Q: The target is a GIY-YIG catalytic domain-containing protein from Salinicoccus, possibly just one domain of it: MVKEYLEDKKLMKSIISKYACDLGNIWEKSHMENFKLTIINKNNHRSIDFKKLKHDLNSVYDIQFGHQLKGIYMLFKDDDLFIIGNSRENIYKQLKTDFRKDEGFTQLLESNDIKLSVIRMHDMDSIHNARLEAVITDIYTKLFKAKLAQEYELKI

The starting minibinder has 87 residues: HPPAEEAFTPEQWATLQRNPRAALSFLDLLVDRYRELRGPGASPRMVRAMEALFRLLTPEERRRFLDENPEKRDAWAEVYEAVILAQ

Backbone model:
Amino acid sequence: MVKEYLEDKKLMKSIISKYACDLGNIWEKSHMENFKLTIINKNNHRSIDFKKLKHDLNSVYDIQFGHQLKGIYMLFKDDDLFIIGNSRENIYKQLKTDFRKDEGFTQLLESNDIKLSVIRMHDMDSIHNARLEAVITDIYTKLFKAKLAQEYELKI
Amino acid sequence: HPPAEEAFTPEQWATLQRNPRAALSFLDLLVDRYRELRGPGASPRMVRAMEALFRLLTPEERRRFLDENPEKRDAWAEVYEAVILAQ
């Protein structure tokens, strides 16, 4: 549901612009790229194949080890947005750390269908990562609540 | 019969667990509707949803929400008594 909205660039720009016009313009210039995460299962220990992820990211962004991939990332569990985050430094390194240390990220490993969406922000635009993340999170929260309310026949 | 499994899909429940704002906001809608229906008109699924969300949210999260929305204290207390304490 939210993923379909995120892929409709004009609709999302319109929605984001209601929060802040500058963020709507940044969104319009941006490109979202999608990746499927590969699970390694060794001795009943599930983990993300970060070597493959690094290769896949390099094929799209042409980055080198340690090169900056700044921006916003979204992790989908079975096509539902599960985690949204940002990095002003390196999304790849941030994800490696989070999947090792953060219980919320390790819960994703219970699924066989984990997808990553990345919105790369260049240096000047990356200072707005937290603002844009907060807006997208609020949009997601409202859409999720509206869907649940409809299921329960509630008026918003 | 765990209330969350009767009220939400696994995907919906996972979202509510990691997004307290969504959980609080949706619970508030349920509280309003439960009172509008006078309780007996509420579906079993709706009652289970409220049970799950009241237990999911910490006392601190509920208190903060009600401190920010003091007009809702009596309604939330009434529904909590009816849904959690009475059962």
């Amino acid at each position: 549901m939210v993923k379909e909205y995120l892929e409709d660039k004009k609709l999302m720009k319109s929605i984001i612009s209601k929060y802040a016009c500058d963020l709507g313009n940044i969104w319009e210039k941006s490109h979202m790229e999608n990746f499927k995460l590969t699970i390694i299962n060794k001795n009943n220990h599930r983990s993300i194949d970060f070597k493959k992820l690094k290769h896949d990211l390099n094929s799209v962004y042409d980055i080198q080890f340690g090169h900056q991939l700044k921006g916003i990332y979204m992790l989908f569990k079975d096509d539902d947005l599960f985690i949204i985050g940002n990095s002003r430094e390196n999304i790849y390194k941030q994800l490696k750390t989070d999947f090792r240390k953060d219980e919320g990220f390790t819960q994703l490993l219970e699924s066989n269908d984990i997808k990553l969406s990345v919105i790369r922000m260049h240096d000047m635009d990356s200072i707005h990562n937290a603002r844009l993340e907060a807006v997208i999170t609020d949009i997601y929260t409202k859409l999720f609540k509206a869907k649940l309310a409809q299921e329960y026949e509630l008026k918003i | 019969h765990p209330p969350a499994e009767e009220a939400f899909t696994p995907e919906q429940w996972a979202t509510l667990q990691r997004n307290p704002r969504a959980a609080l906001s949706f619970l508030d809608l349920l509280v309003d509707r439960y009172r509008e229906l006078r309780g007996p008109g509420a579906s079993p699924r709706m009652v289970r949803a409220m049970e799950a969300l009241f237990r999911l949210l910490t006392p601190e999260e509920r208190r903060r929400f009600l401190d920010e929305n003091p007009e809702k204290r009596d309604a939330w207390a009434e529904v909590y008594e009816a849904v959690i304490l009475a059962q």

Where do they meet?

A: Mainly on a helical target surface running from Tyr140 through Phe144 and Leu148 to Tyr152, flanked by Leu154 in a loop and Phe82 in a strand. Residues named here below 50 are the binder's, and those from 77 upward are the target's. All structures and binding outcomes are computer predictions, not measurements.

Q: In the binder's third helix, Leu29 rests against Lys145 and Arg33 against Leu154. Rate L29Q+R33K: helps, hurts, or neutral?

A: It hurts predicted binding, so the starting design stays. Both new residues touch Leu154, but position 29 leaves Lys145 and Ala22 leaves Phe144. Polar glutamine may cover lysine's hydrocarbon stem less well.

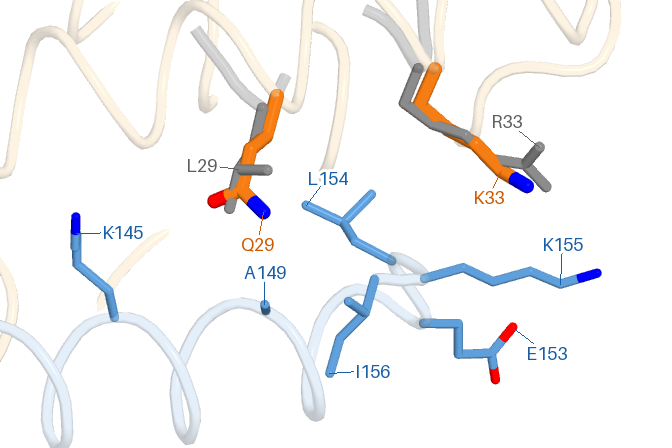
L29Q+R33K near Lys145 and Leu154, with old side chains gray, new ones orange and target residues blue. Throughout, dashed lines are the polar contacts of just the one model drawn; only those that persist from model to model count as bonds in the text.

Q: Arg18, in the second helix, hydrogen-bonds to the backbone of Leu81 and Phe82, and the loop residue Asn19 to Thr141. Does R18M+N19S cost us binding?

A: Yes, predicted binding drops. Met18 touches Ile83 and Gly104, while Ser19 only grazes Thr141. The missing hydrogen bonds probably outweigh the new packing.

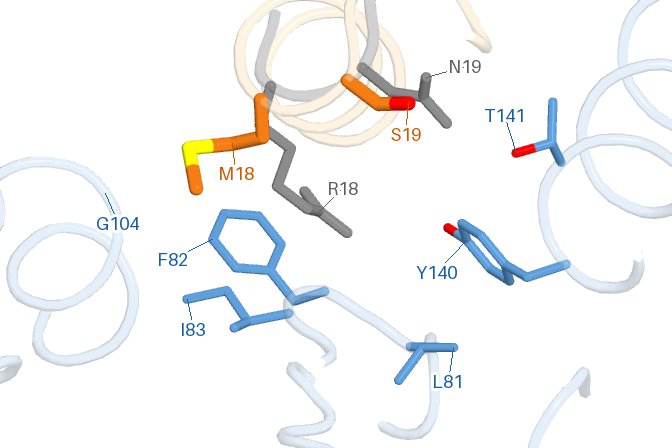
R18M+N19S beside Leu81, Phe82 and Thr141.

Q: Phe26, in the third helix, nestles among Leu148, Ala149, Tyr152 and Leu154, while Leu29 meets Lys145. Does F26D+L29K make the association less stable?

A: Yes, far less in the prediction, which finds no reliable pose. Burying aspartate in a hydrophobic patch is probably costly, and Lys29 could repel Lys145.

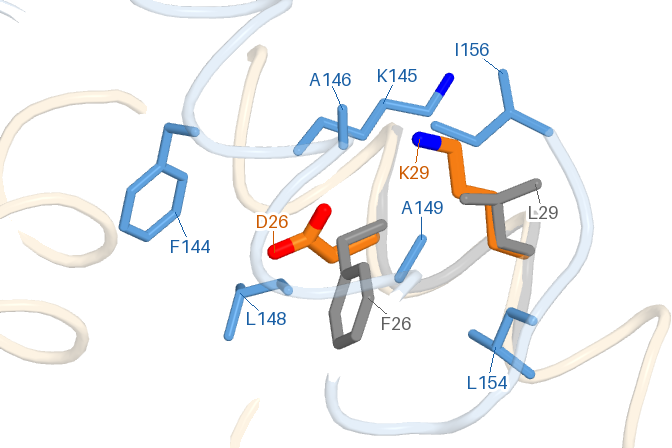
F26D+L29K overlaid on the earlier pose, near Lys145, Leu148 and Leu154.

Q: In the second helix, Thr15 hydrogen-bonds to Tyr140, and both it and Leu16 touch Phe144. How does T15Y+L16Y rate?

A: It is predicted to hurt. Both tyrosines contact Phe144 and Tyr15 bonds to Thr141, but the Tyr140 bond and Asn19's bond to Thr141 disappear. Two large rings may crowd their neighbors.

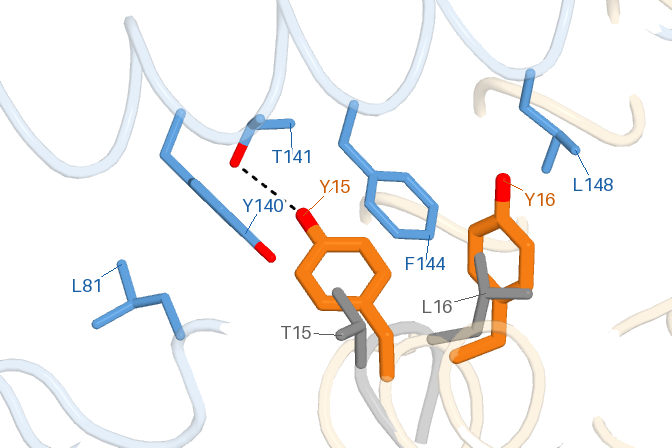
T15Y+L16Y beside Tyr140, Thr141 and Phe144.

Q: Gln12, in the same helix, hydrogen-bonds to Glu151, as Asn19 does to Thr141. Does Q12K+N19F cost us anything?

A: No, it gains predicted binding and becomes the best design so far. Lys12 forms a salt bridge with Glu151, and Phe19 lies across Phe82, Thr137, Tyr140 and Thr141. Either the charge pairing or the added hydrophobic coverage could be responsible.

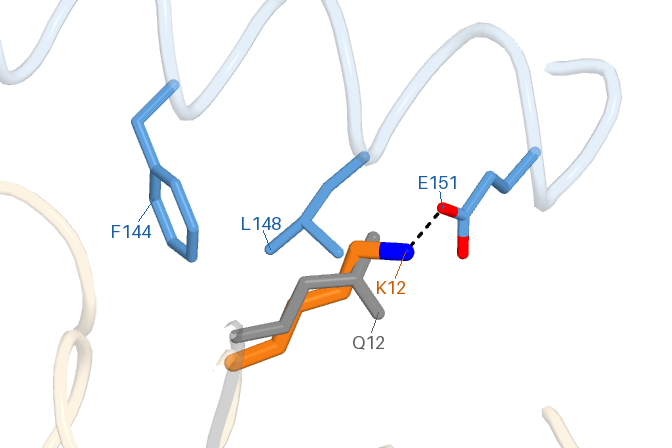
Q12K beside Phe144, Leu148 and Glu151.

Q: Phe19 now covers that patch, Ser25 hydrogen-bonds to Lys145, and Phe26 sits by Leu148. Does F19R+S25K+F26Y destabilize the association?

A: Yes, severely in the model, leaving no dependable pose. All three add charge or polarity, and Lys25 would face another lysine, but their effects cannot be separated.

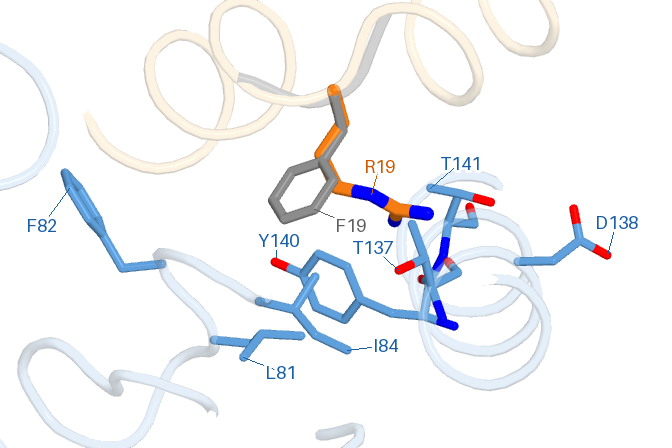
F19R overlaid on the earlier pose, near Phe82, Tyr140 and Thr141.

Q: Phe26 touches Leu148, Tyr152 and Leu154, and Leu29 touches Lys145. Arg45, in the fourth helix, pairs with Glu151 and bonds to Tyr152. Rate F26L+L29V+R45P.

A: It hurts predicted binding badly, and the pose is uncertain. Smaller side chains probably leave gaps, while proline removes the charge and may distort the helix.

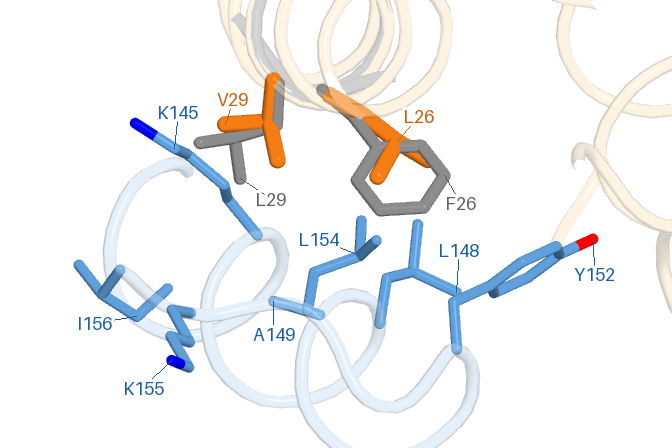
F26L+L29V overlaid on the earlier pose, near Lys145, Tyr152 and Leu154.

Q: Glu11 and Ala14, in the second helix, have no steady partners at this point. Is binding lost with E11R+A14E?

A: No, predicted binding improves, making this the best design so far. Arg11 forms a salt bridge with Asp78 and bonds to the nearby backbone. Glu14 pairs with Lys77 and touches Phe82. Matching these charges apparently outweighs Glu14's closeness to the like-charged Glu110.

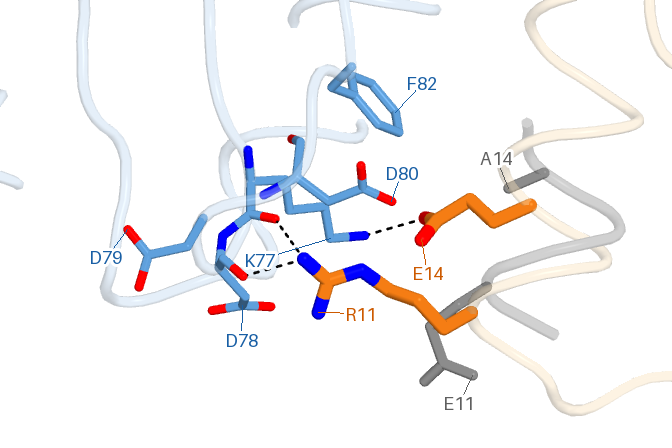
E11R+A14E beside Lys77, Asp78 and Phe82.

Q: Ala7, in the first helix, makes a backbone hydrogen bond to Tyr152, and Leu29 leans on Lys145. Is the association less stable with A7P+L29Y?

A: Yes, it is predicted to be much less stable. Tyr29 gains a bond to Glu153, but the binder shifts, Pro7 scarcely reaches Tyr152, and Phe8 and Leu16 leave Leu148. The new bond seemingly cannot repay the disturbed packing.

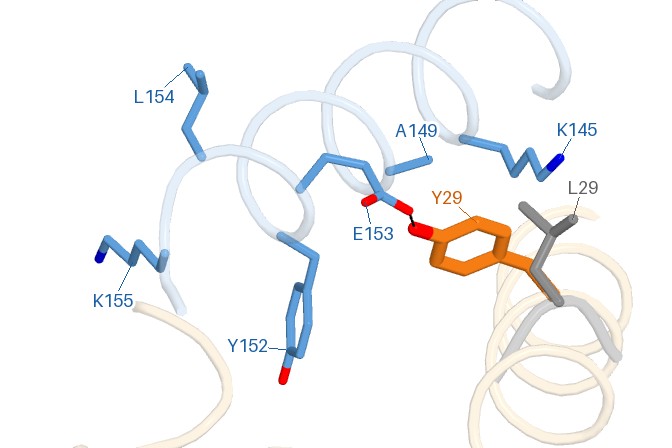
L29Y beside Lys145, Ala149 and Glu153.

Q: Glu14 pairs with Lys77, and Phe19 spans Leu81 and Phe82 on one side and Tyr140 on the other. Does E14G+F19L help or hurt?

A: It hurts greatly in the prediction, with no convincing placement. Glycine gives up the salt bridge and may loosen the helix, while leucine probably covers less of the patch.

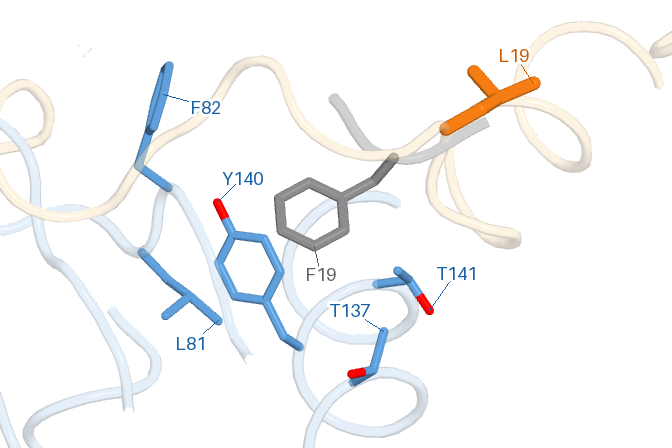
F19L overlaid on the earlier pose, near Phe82, Thr137 and Tyr140.

Q: Leu29 contacts Lys145, while Leu30 just brushes Tyr152 and Leu154. Does L29F+L30F cost us binding?

A: Yes, the predicted loss is large and the pose unreliable. The rings may be too bulky for the interface or for the binder's own fold.

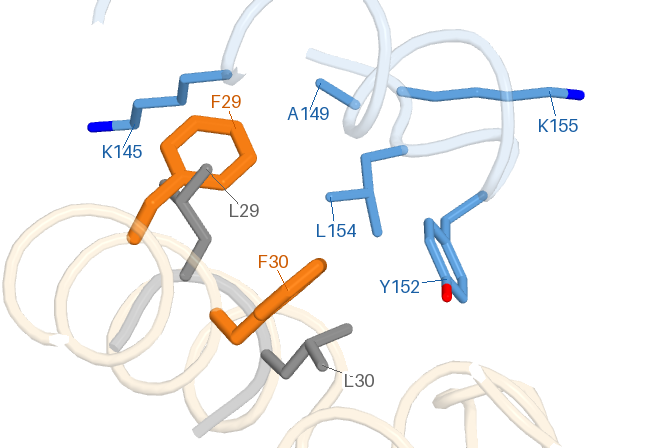
L29F+L30F near Lys145, Tyr152 and Leu154.

Q: Lys12 pairs with Glu151, Thr15 touches Tyr140 and Phe144, and Phe19 fills its patch. Does K12Q+T15I+F19N make the complex less stable?

A: Yes, far less, as modelled. Gln12 keeps a hydrogen bond to Glu151, Ile15 loses Tyr140, and Asn19 only bonds to Thr141. Reduced packing around Tyr140 is a plausible cause.

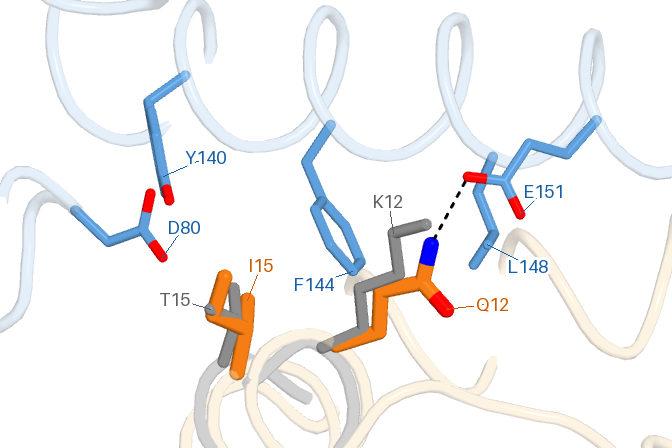
K12Q+T15I beside Tyr140, Phe144 and Glu151.

Q: Arg45 holds Glu151 and Tyr152, whereas Met46 hardly meets Tyr152. What is the rating for R45A+M46F?

A: It is predicted to hurt heavily, with no trustworthy pose. Alanine can supply neither of arginine's polar links, and a ring next door apparently does not compensate.

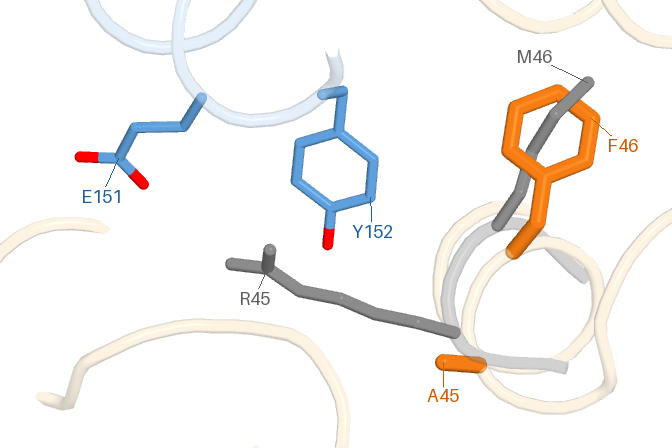
R45A+M46F overlaid on the earlier pose, near Glu151 and Tyr152.

Q: Arg11 pairs with Asp78, and Ser25 bonds to Lys145. Do we give up binding with R11E+S25A?

A: Yes, predicted binding falls. Glu11 finds no steady partner, Ala25 touches Lys145 without bonding, and Glu14 loses some packing. The aspartates near position 11 probably disfavor another negative charge.

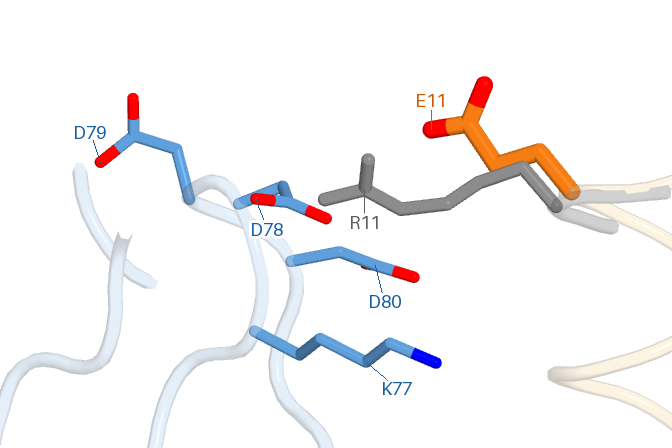
R11E beside Lys77, Asp78 and Asp80.

Q: Arg45 pairs with Glu151, and both it and Ala49 lie against Tyr152. Does R45Q+A49G destabilize the complex?

A: Yes, sharply in the prediction, and the placement is doubtful. Glutamine cannot form the salt bridge, and glycine removes a methyl group and may weaken the helix.

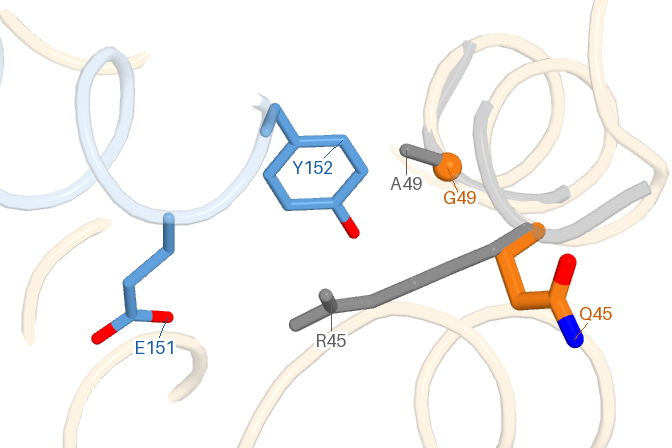
R45Q+A49G overlaid on the earlier pose, near Glu151 and Tyr152.

Q: Ala7 bonds to Tyr152 through its backbone, and Phe26 touches that tyrosine, Leu148 and Leu154. Rate A7N+F26L.

A: It hurts predicted binding greatly, with no pose well supported. Every design replacing Phe26 fares badly, suggesting its ring matters, although each carries other replacements too.

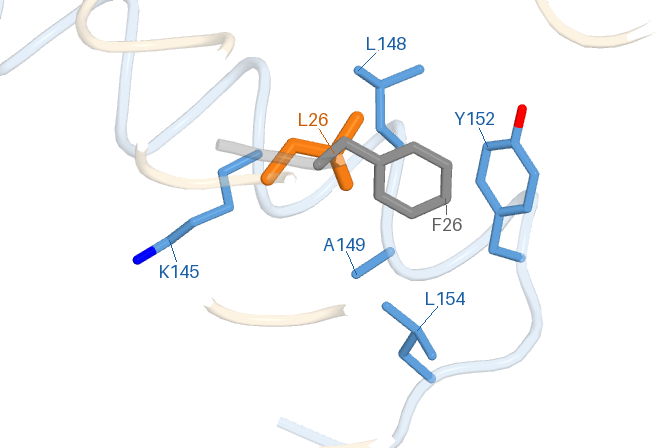
F26L near Leu148, Tyr152 and Leu154.

Q: Phe8, in a loop, rests on Leu148 and Tyr152. Arg18 bonds to Phe82's backbone and touches Ile83. Does F8I+R18K cost us anything?

A: Yes, much predicted binding is lost. Ile8 only skims Tyr152, and Lys18 touches Phe82 without the bond. Arg45 also trades its usual polar links for a bond to Glu151's backbone, so both ends of the interface appear to loosen.

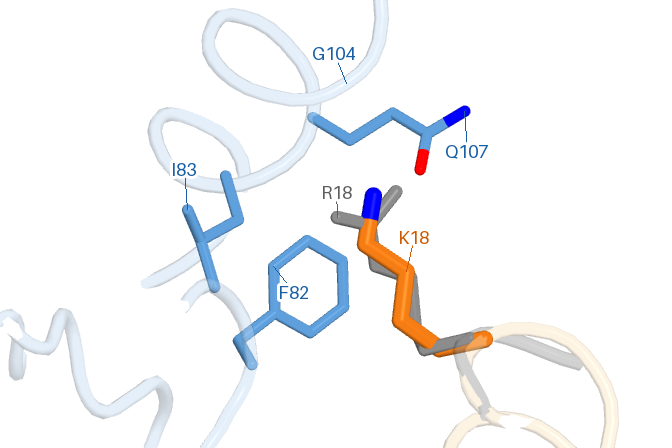
R18K beside Phe82 and Ile83.

Q: Lys12 pairs with Glu151, Leu16 contacts Phe144 and Leu148, and the loop residue Arg38 has no steady partner. Does K12Q+L16F+R38G make the association less stable?

A: No, it is predicted to become more stable, and all three replacements are kept. Gln12 hydrogen-bonds to Glu151, Phe16 meets the same partners as leucine, and Gly38 has no lasting target contact. Thr15 regains its Tyr140 bond, and Arg11 moves to Asp80. The ring may fit more snugly, though the contacts don't single out a cause. Lys12's salt bridge appears dispensable.

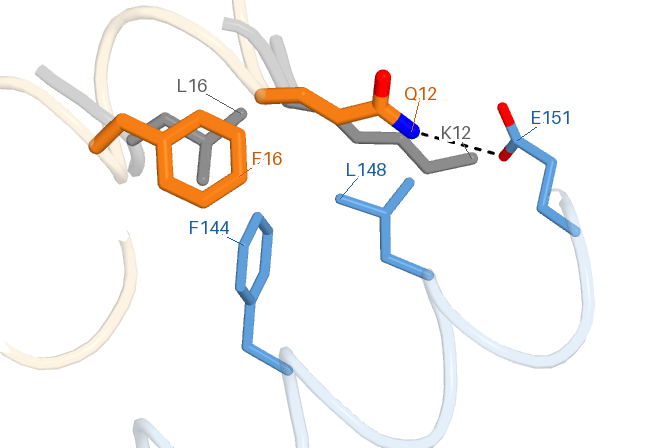
K12Q+L16F beside Phe144, Leu148 and Glu151.

Q: Which design is best overall?

A: That one, carrying E11R+A14E+L16F+N19F+R38G relative to the start. Its predicted binding is far better than the starting design's, and its modelled interface is confident: HPPAEEAFTPRQWETFQRFPRAALSFLDLLVDRYRELGGPGASPRMVRAMEALFRLLTPEERRRFLDENPEKRDAWAEVYEAVILAQ

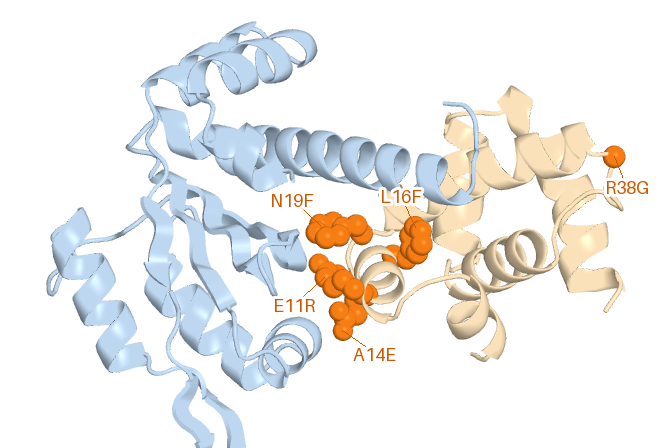
The final complex, with the target pale blue, the binder pale orange and side chains differing from the start as orange spheres.

Q: What does this target want from a binder?

A: The predictions favor phenylalanines at binder positions 8, 16, 19 and 26, covering the hydrophobic surface from the target's Phe82 and Tyr140 to Tyr152 and Leu154. Around them, they favor Arg11 by the aspartates, Glu14 by Lys77, Arg18 at the strand backbone, and Arg45 at Glu151 and Tyr152. Position 12 accepts glutamine or lysine, while Ala7, Thr15, Ser25, Leu29 and Ala49 supply supporting contacts.

They disfavor charged or smaller residues at 19 and 26, an acid at 11, losing arginine at 18 or 45, rings at 15, 29 or 30, and proline or glycine in the contacting helices. Because the replacements come in groups, each single-position preference remains an inference.